User: What surface does this nanobody cover on its target, a putative bacterial adenylyl-sulfate kinase?
Target: MVIWIIGLSGAGKTTLADAVVATARSGGAAVVLVDGDVIRETFGNDLGHSLEDRRRNAERIMRLCRWLDSQGVHVVCAILSLFPEHRKWMRENVKAYHEVYIDAPLHQLQARDVKGLYARYATGQTQQVAGLDLEFPEPEFPDTLIRNDGSETGLLDHATPLARLLMPA
Starting binder: QVQLAESGGGLVQPGGSLRLSCSASGGISGFLVVGWYRQAPGKQRELVASIDIENGDNTNYADSVKGRFTISRDNVEKRVYLEMNNLKPEDTAVYYCNAVSDDNEYWGQGTQVTVSS

Computed backbone of the complex, before any changes:
Amino acid sequence: MVIWIIGLSGAGKTTLADAVVATARSGGAAVVLVDGDVIRETFGNDLGHSLEDRRRNAERIMRLCRWLDSQGVHVVCAILSLFPEHRKWMRENVKAYHEVYIDAPLHQLQARDVKGLYARYATGQTQQVAGLDLEFPEPEFPDTLIRNDGSETGLLDHATPLARLLMPA
Amino acid sequence: QVQLAESGGGLVQPGGSLRLSCSASGGISGFLVVGWYRQAPGKQRELVASIDIENGDNTNYADSVKGRFTISRDNVEKRVYLEMNNLKPEDTAVYYCNAVSDDNEYWGQGTQVTVSS
């Protein structure tokens, strides 16, 4: 199975993904955690953060996730997911694809700004930030919708049900 | 996991120069922004300089270091440098490399810079 956790930066994707993986592994599941940084590093950092490079990295992730799933290894992927056509491809080409959308309002992400990304955009230190100068296409029909209003406890309550999807029946 | 490593810190006299280097375990090209922060004893961590990895001409400096410090990247060595010239006692601090991506923020362990007679 591939669990595809998507949302804006700071929405809680990594926090949830870590919890799902830890829970599933404690239950004996063979599961791999994937995110964009790990994949960039694993393949030698040949892709940066241009829109073209983000697309290429996401395509690399998609193909890797499908291959791992085909080998009997579950995948939890934390990904910004800027390209709706990639979500469509995953749903069509991965038998057990479970899409999780973490919906955190942009103004709350900006106010919390745990990673400093939104402040860096506001001061001109960076560009092409999803939700600001780069469109983030919201998923229409996620398999799990999480409304993250700032409560970490509310976010982490989803970890156990998601981890059960990765465990033997 | 991505790891950042700083080097080039040390003891220098006022008016001297140092060059700090930051590397990542797989290179720095996988980030949006790389920068340097510093923290003096009893003070908050403050931005010193940053560079947009996709556009190396987009740099940012704290007012206190403008004209004295230069941030740059080297695509061949896959490093970010902070060239520090005309150093002053008030530049004494632990200097931290910082990197930001779509997904995460990373910090190095820090390197001490001491400017003293």

Reply: It spans the target's helical D37, E41 and R54, loop residues N45 and H49, and the stretch from K115 to T126. Numbering is sequential along each chain, with no antibody scheme. All structures and binding changes here are computed, and none is confirmed by measurement.

User: Call the best binder so far the template. Is a candidate with substitutions G30H, L32N and S101L worse at binding?

Reply: Yes, it is predicted to be far worse. Binder G30 and L32 originally meet target H49, and binder S101 hydrogen-bonds to target D37, which a leucine side chain cannot do. No reliable pose emerges to show the new contacts.

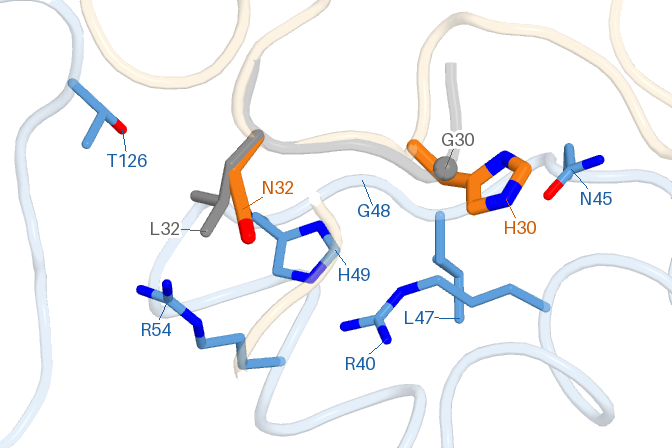
L32N and G30H overlaid on the earlier pose near target H49 and R54, with old side chains gray, new ones orange and target residues blue. Only one of the repeated predictions is pictured each time, with dashes for its possible hydrogen bonds; the text goes by what most predictions agree on, which may be fewer bonds.

User: Would S50L, E54Q and Y106N strengthen the grip?

Reply: No, the predicted grip weakens. The original residues hydrogen-bond to target Q125, H49 and D37, respectively. Leucine lacks serine's hydroxyl and asparagine lacks tyrosine's ring, but the placement is too uncertain to assign blame.

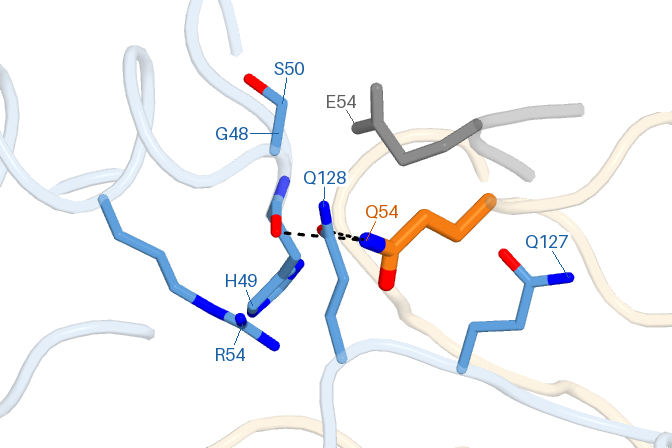
E54Q near target G48 and H49.

User: Is the E54R, D102V, N104Q candidate worse than the template?

Reply: Yes, far worse in the prediction, with no dependable pose. Valine cannot keep binder D102's salt bridge to target R54, and the new arginine may put positive charge near that same residue. Binder N104's bonds to target D35 and D37 are also at stake.

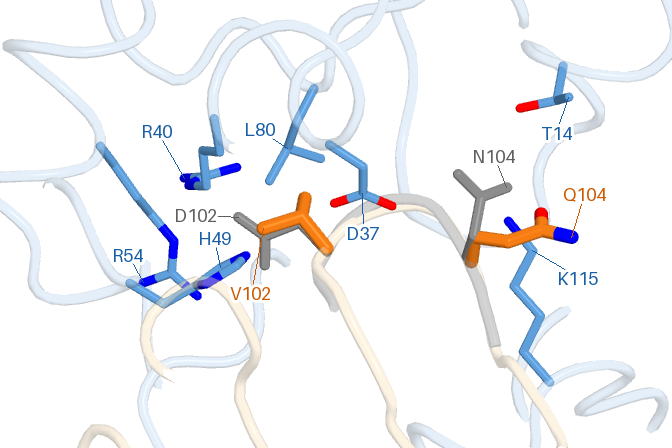
D102V and N104Q overlaid on the earlier pose near target D37, H49 and R54.

User: Could S29N, L32K and E54S give a tighter hold?

Reply: Yes, a far tighter predicted hold, and this becomes the template. Binder K32 keeps leucine's contact with target H49, reaches L117, and hydrogen-bonds to T126 and the Q127 backbone. Its long chain and polar tip may outweigh repulsion from target R54. Binder N29 and S54 give up their predecessors' bonds to the target backbone, though no substitution is tested alone.

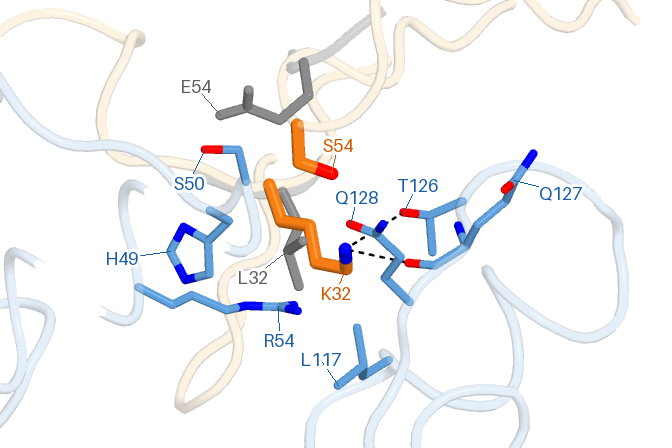
L32K and E54S near target H49, L117, T126 and Q127.

User: Are N29D, S54G and D102Y together tighter or looser than the template?

Reply: Far looser, the prediction says, and the pose is unresolved. Binder N29 only grazes the target and S54 rests against target H49. The likelier cost is swapping the acid paired with target R54 for a bulky neutral ring.

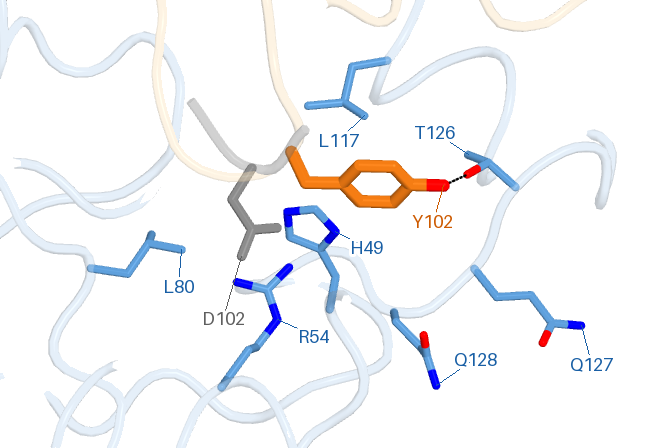
D102Y near target H49, R54 and L80.

User: What is the expected outcome of K32L and S54D?

Reply: Probably much diminished binding, with no trustworthy pose. Leucine cannot supply lysine's side-chain hydrogen bonds around target T126, while aspartate adds charge beside target H49.

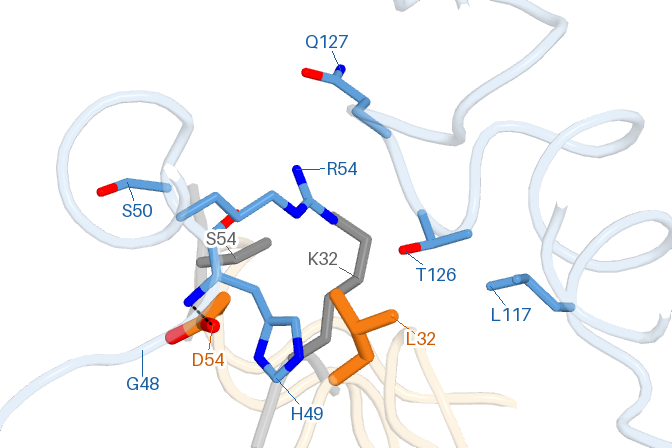
K32L and S54D near target H49, R54 and T126.

User: Is the G27L, S50L, D52Y candidate a worse binder?

Reply: Yes, far worse as modelled, and it cannot be placed reliably. All three add bulk where small residues lie near target N45, Q125 and T126, respectively. Crowding is plausible, as is losing binder D52's hydrogen bond to target T126.

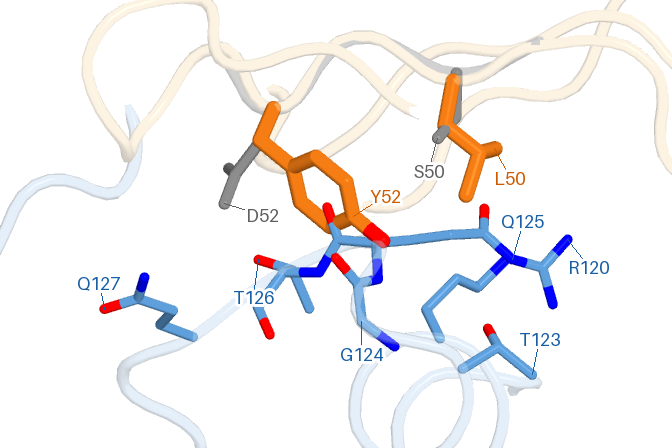
D52Y and S50L overlaid on the earlier pose near target Q125 and T126.

User: Would G26R, N29D and S54D strengthen the grip?

Reply: No, the computed grip is weaker. Binder R26 lies against target E41, T42 and G44 but loses glycine's backbone bond to N45. Binder D29 still only grazes the target, and D54 adds a bond to the target H49 backbone. Binder D52 loses target T126, which may offset those gains.

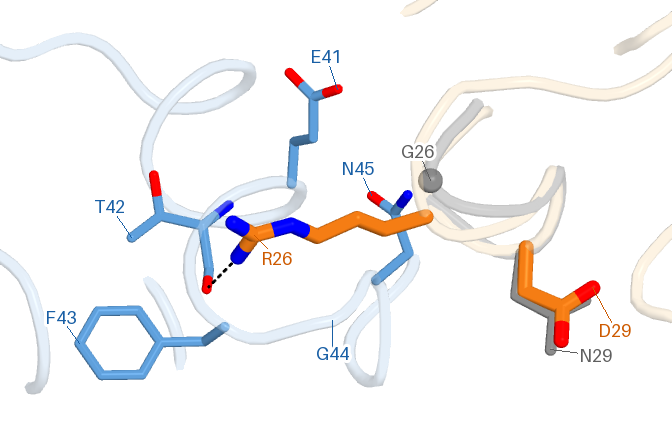
G26R and N29D near target E41, G44 and N45.

User: Is G27E with S101Y and N104Y worse at binding?

Reply: Yes, predicted far worse, in a different pose. Binder S101 and N104 both hydrogen-bond to target D37, whereas the tyrosines move toward target K115 and L117, respectively, perhaps too large for the original site. Binder E27 finds no lasting partner.

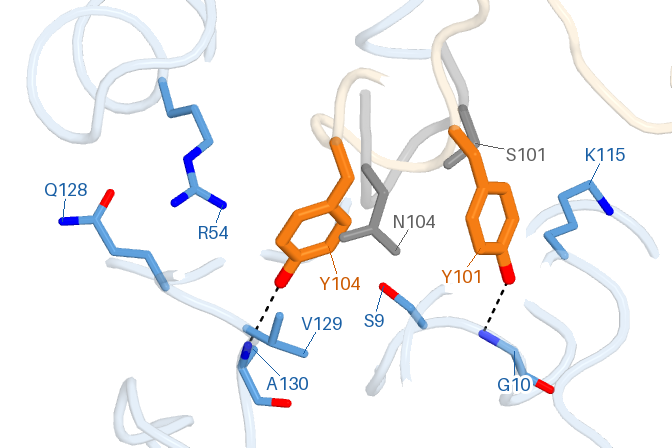
N104Y and S101Y near target G10, K115 and V129, with the old binder overlaid on the new pose.

User: Could F31Y and D103R tighten the hold?

Reply: No, the predicted hold is far looser. Binder F31 just brushes target H49, and binder D103 sits near the like-charged target D37, so arginine looks attractive. Target K13 and K115 might repel it, but no credible pose settles the question.

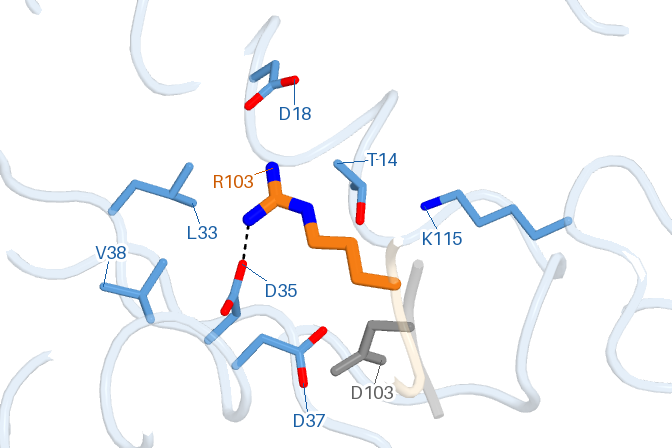
D103R near target D35, D37 and K115.

User: Do K32R, D103N and E105D make a tighter or looser binder?

Reply: A far looser one, by prediction. Binder R32 keeps lysine's contacts, and N103 sheds the repulsion from target D37 but makes only faint contact. The shorter binder D105 loses glutamate's salt bridge to target R120, a plausible cause.

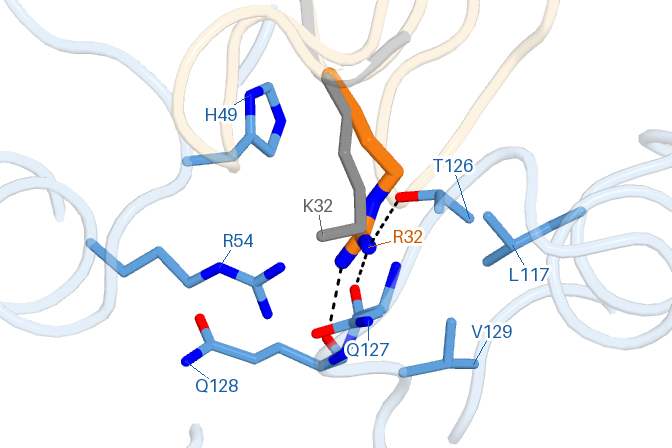
K32R near target H49, T126, Q127 and Q128.

User: What is expected from G26H, D102S and Y106R?

Reply: Probably greatly diminished binding. Binder H26 adds a hydrogen bond to target E41, but S102 loses target R54, H49 and L80, and R106 drops tyrosine's bond to target D37. Those losses seem to dominate.

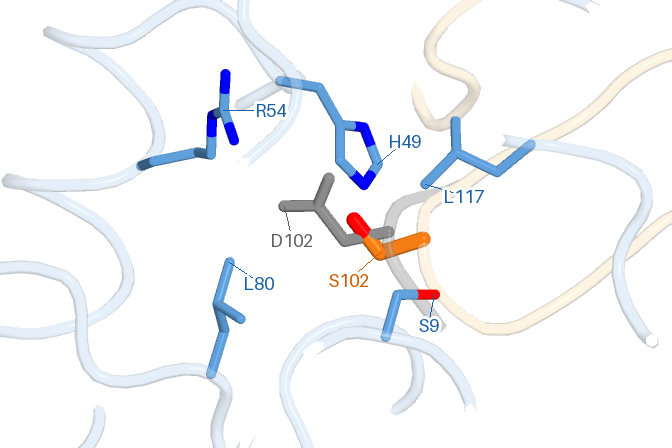
D102S near target S9, H49, R54 and L80.

User: Is the S101D, N104Q, Y106K candidate worse than the template?

Reply: Yes, it is computed to be worse. Binder D101 replaces a hydrogen bond to target D37 with a like charge, probably unfavorably. Binder Q104 keeps that partner but loses target K115, and K106 has no stable contact.

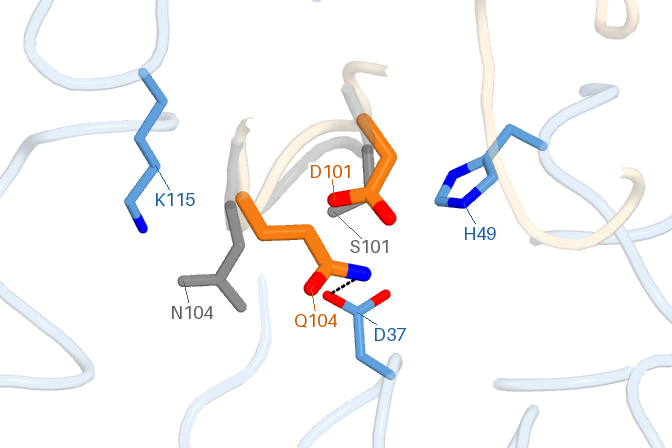
S101D and N104Q near target D37, H49 and K115.

User: Would V33L, N55A and D103E strengthen the grip?

Reply: Yes, predicted binding strengthens, making this the template. Binder L33 extends valine's contact with target T126 to R120 and Q125, and A55 settles against target Q127. One carbon longer than aspartate, binder E103 trades repulsion from target D37 for a salt bridge with K13.

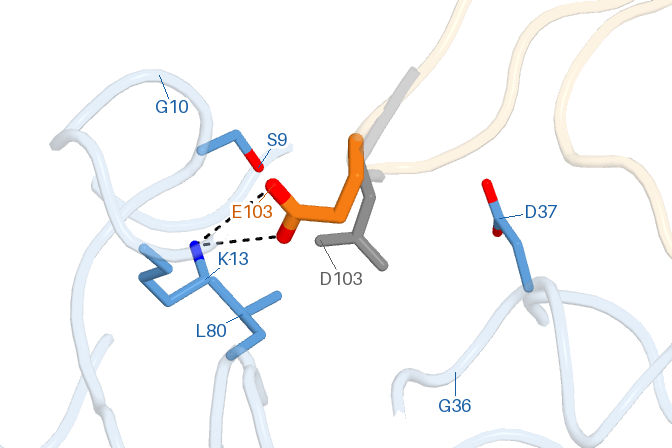
D103E near target G10, K13 and D37.

User: Is N29S with L33V and E103D worse at binding?

Reply: Yes, worse in the model. Binder residue 29 stays peripheral, while V33 and D103 lose the contacts with target R120, Q125 and K13. Binder A55 remains, suggesting that the previous gain owes something to length at 33, 103 or both.

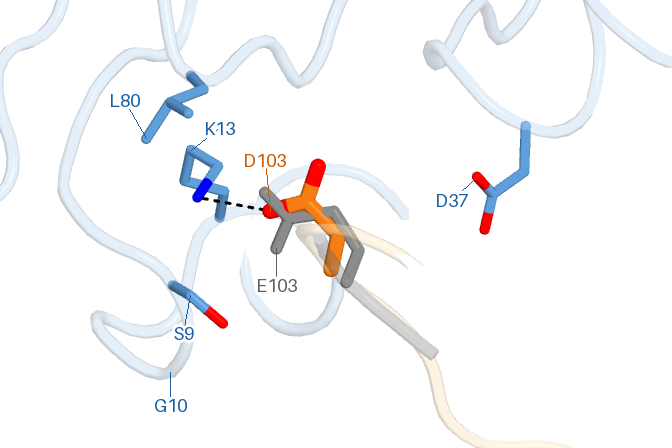
E103D near target S9, K13 and D37.

User: Could S54A and N98G give a tighter hold?

Reply: No, a looser hold is predicted. Binder A54 still touches target H49 but loses serine's backbone bond to Q128. Binder G98 lacks the amide that bonds to target R120, and binder L33 also leaves that arginine, which may explain the decline.

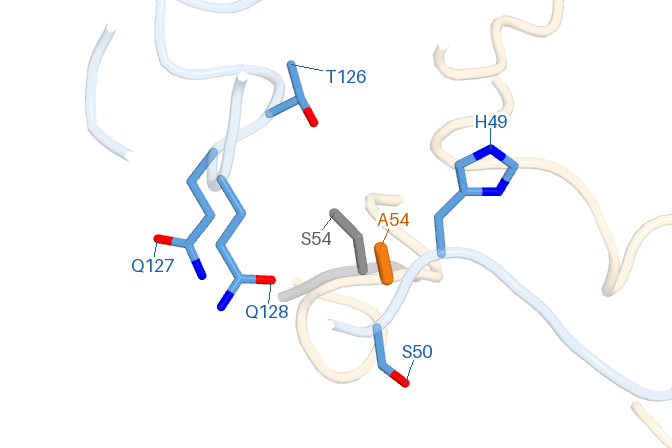
S54A near target H49 and Q128.

User: Is the G26R, Y106W candidate tighter or looser than the template?

Reply: Tighter in the prediction, so it becomes the template. Where glycine only skims the target, binder R26 lies against target E41, a complementary charge, and bonds through its backbone to N45. Binder W106 replaces a hydrogen bond to target D37 with broad ring contact. G26R also appears in an earlier, weaker candidate, so its own contribution is uncertain.

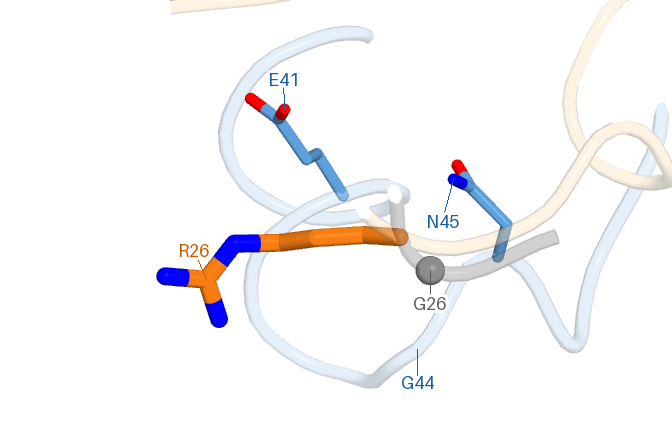
G26R near target E41, G44 and N45.

User: What is the expected outcome of K32Q, E105D and W106R?

Reply: Probably much diminished binding, with no convincing pose. The substitutions shorten the side chains reaching target L117 and R120 and remove the ring against target D37. Any could contribute.

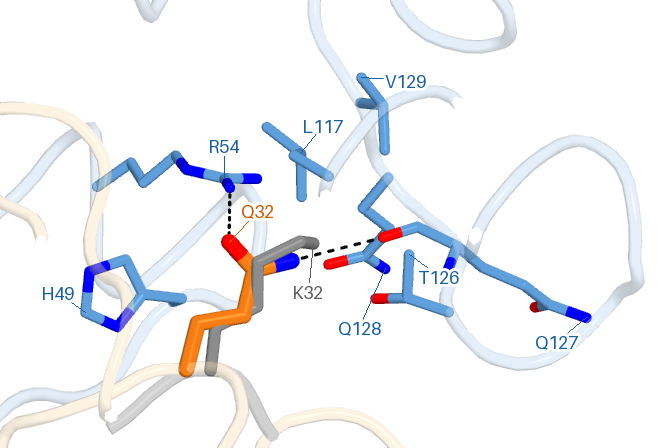
K32Q near target H49, L117 and T126.

User: Which design is best overall?

Reply: The G26R, Y106W template, which also carries S29N, L32K, V33L, E54S, N55A and D103E. It is predicted to bind far better than the start, with a confidently modelled interface.
Final binder: QVQLAESGGGLVQPGGSLRLSCSASRGINGFKLVGWYRQAPGKQRELVASIDISAGDNTNYADSVKGRFTISRDNVEKRVYLEMNNLKPEDTAVYYCNAVSDENEWWGQGTQVTVSS

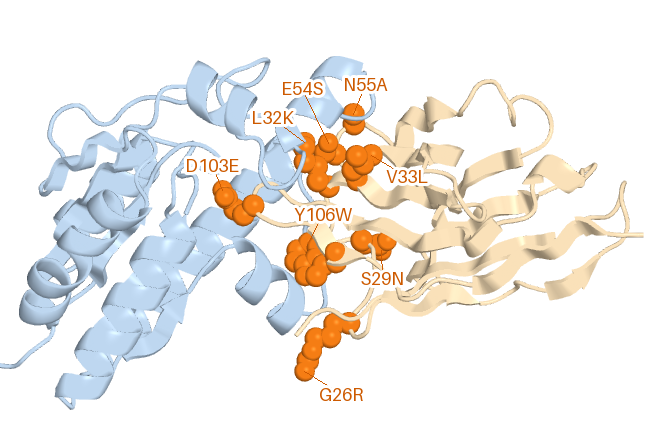
The final complex, with the target pale blue, the binder pale orange and side chains that differ from the start as orange spheres.

User: What does this target want from a binder?

Reply: The predictions favor acids in the binder's CDR3 loop that reach the target's positive charges: D102 for target R54, E103 for target K13 and E105 for target R120. Around target D37, they favor small neutral hydrogen-bonding residues at binder 101 and 104, and an aromatic ring at 106.

In CDR1, they favor binder K32 spanning target H49 and the T126 loop, with binder L33 against target R120 and Q125. Binder Y37 and N98 supply hydrogen bonds to target R120, and binder D52 to target T126. Binder R26 can cover target E41.

They disfavor removing the acid at binder 102, shortening those at 103 and 105, placing an acid or bulk at 101, and putting a positive charge at 106. Since every candidate combines substitutions, these preferences remain inferences.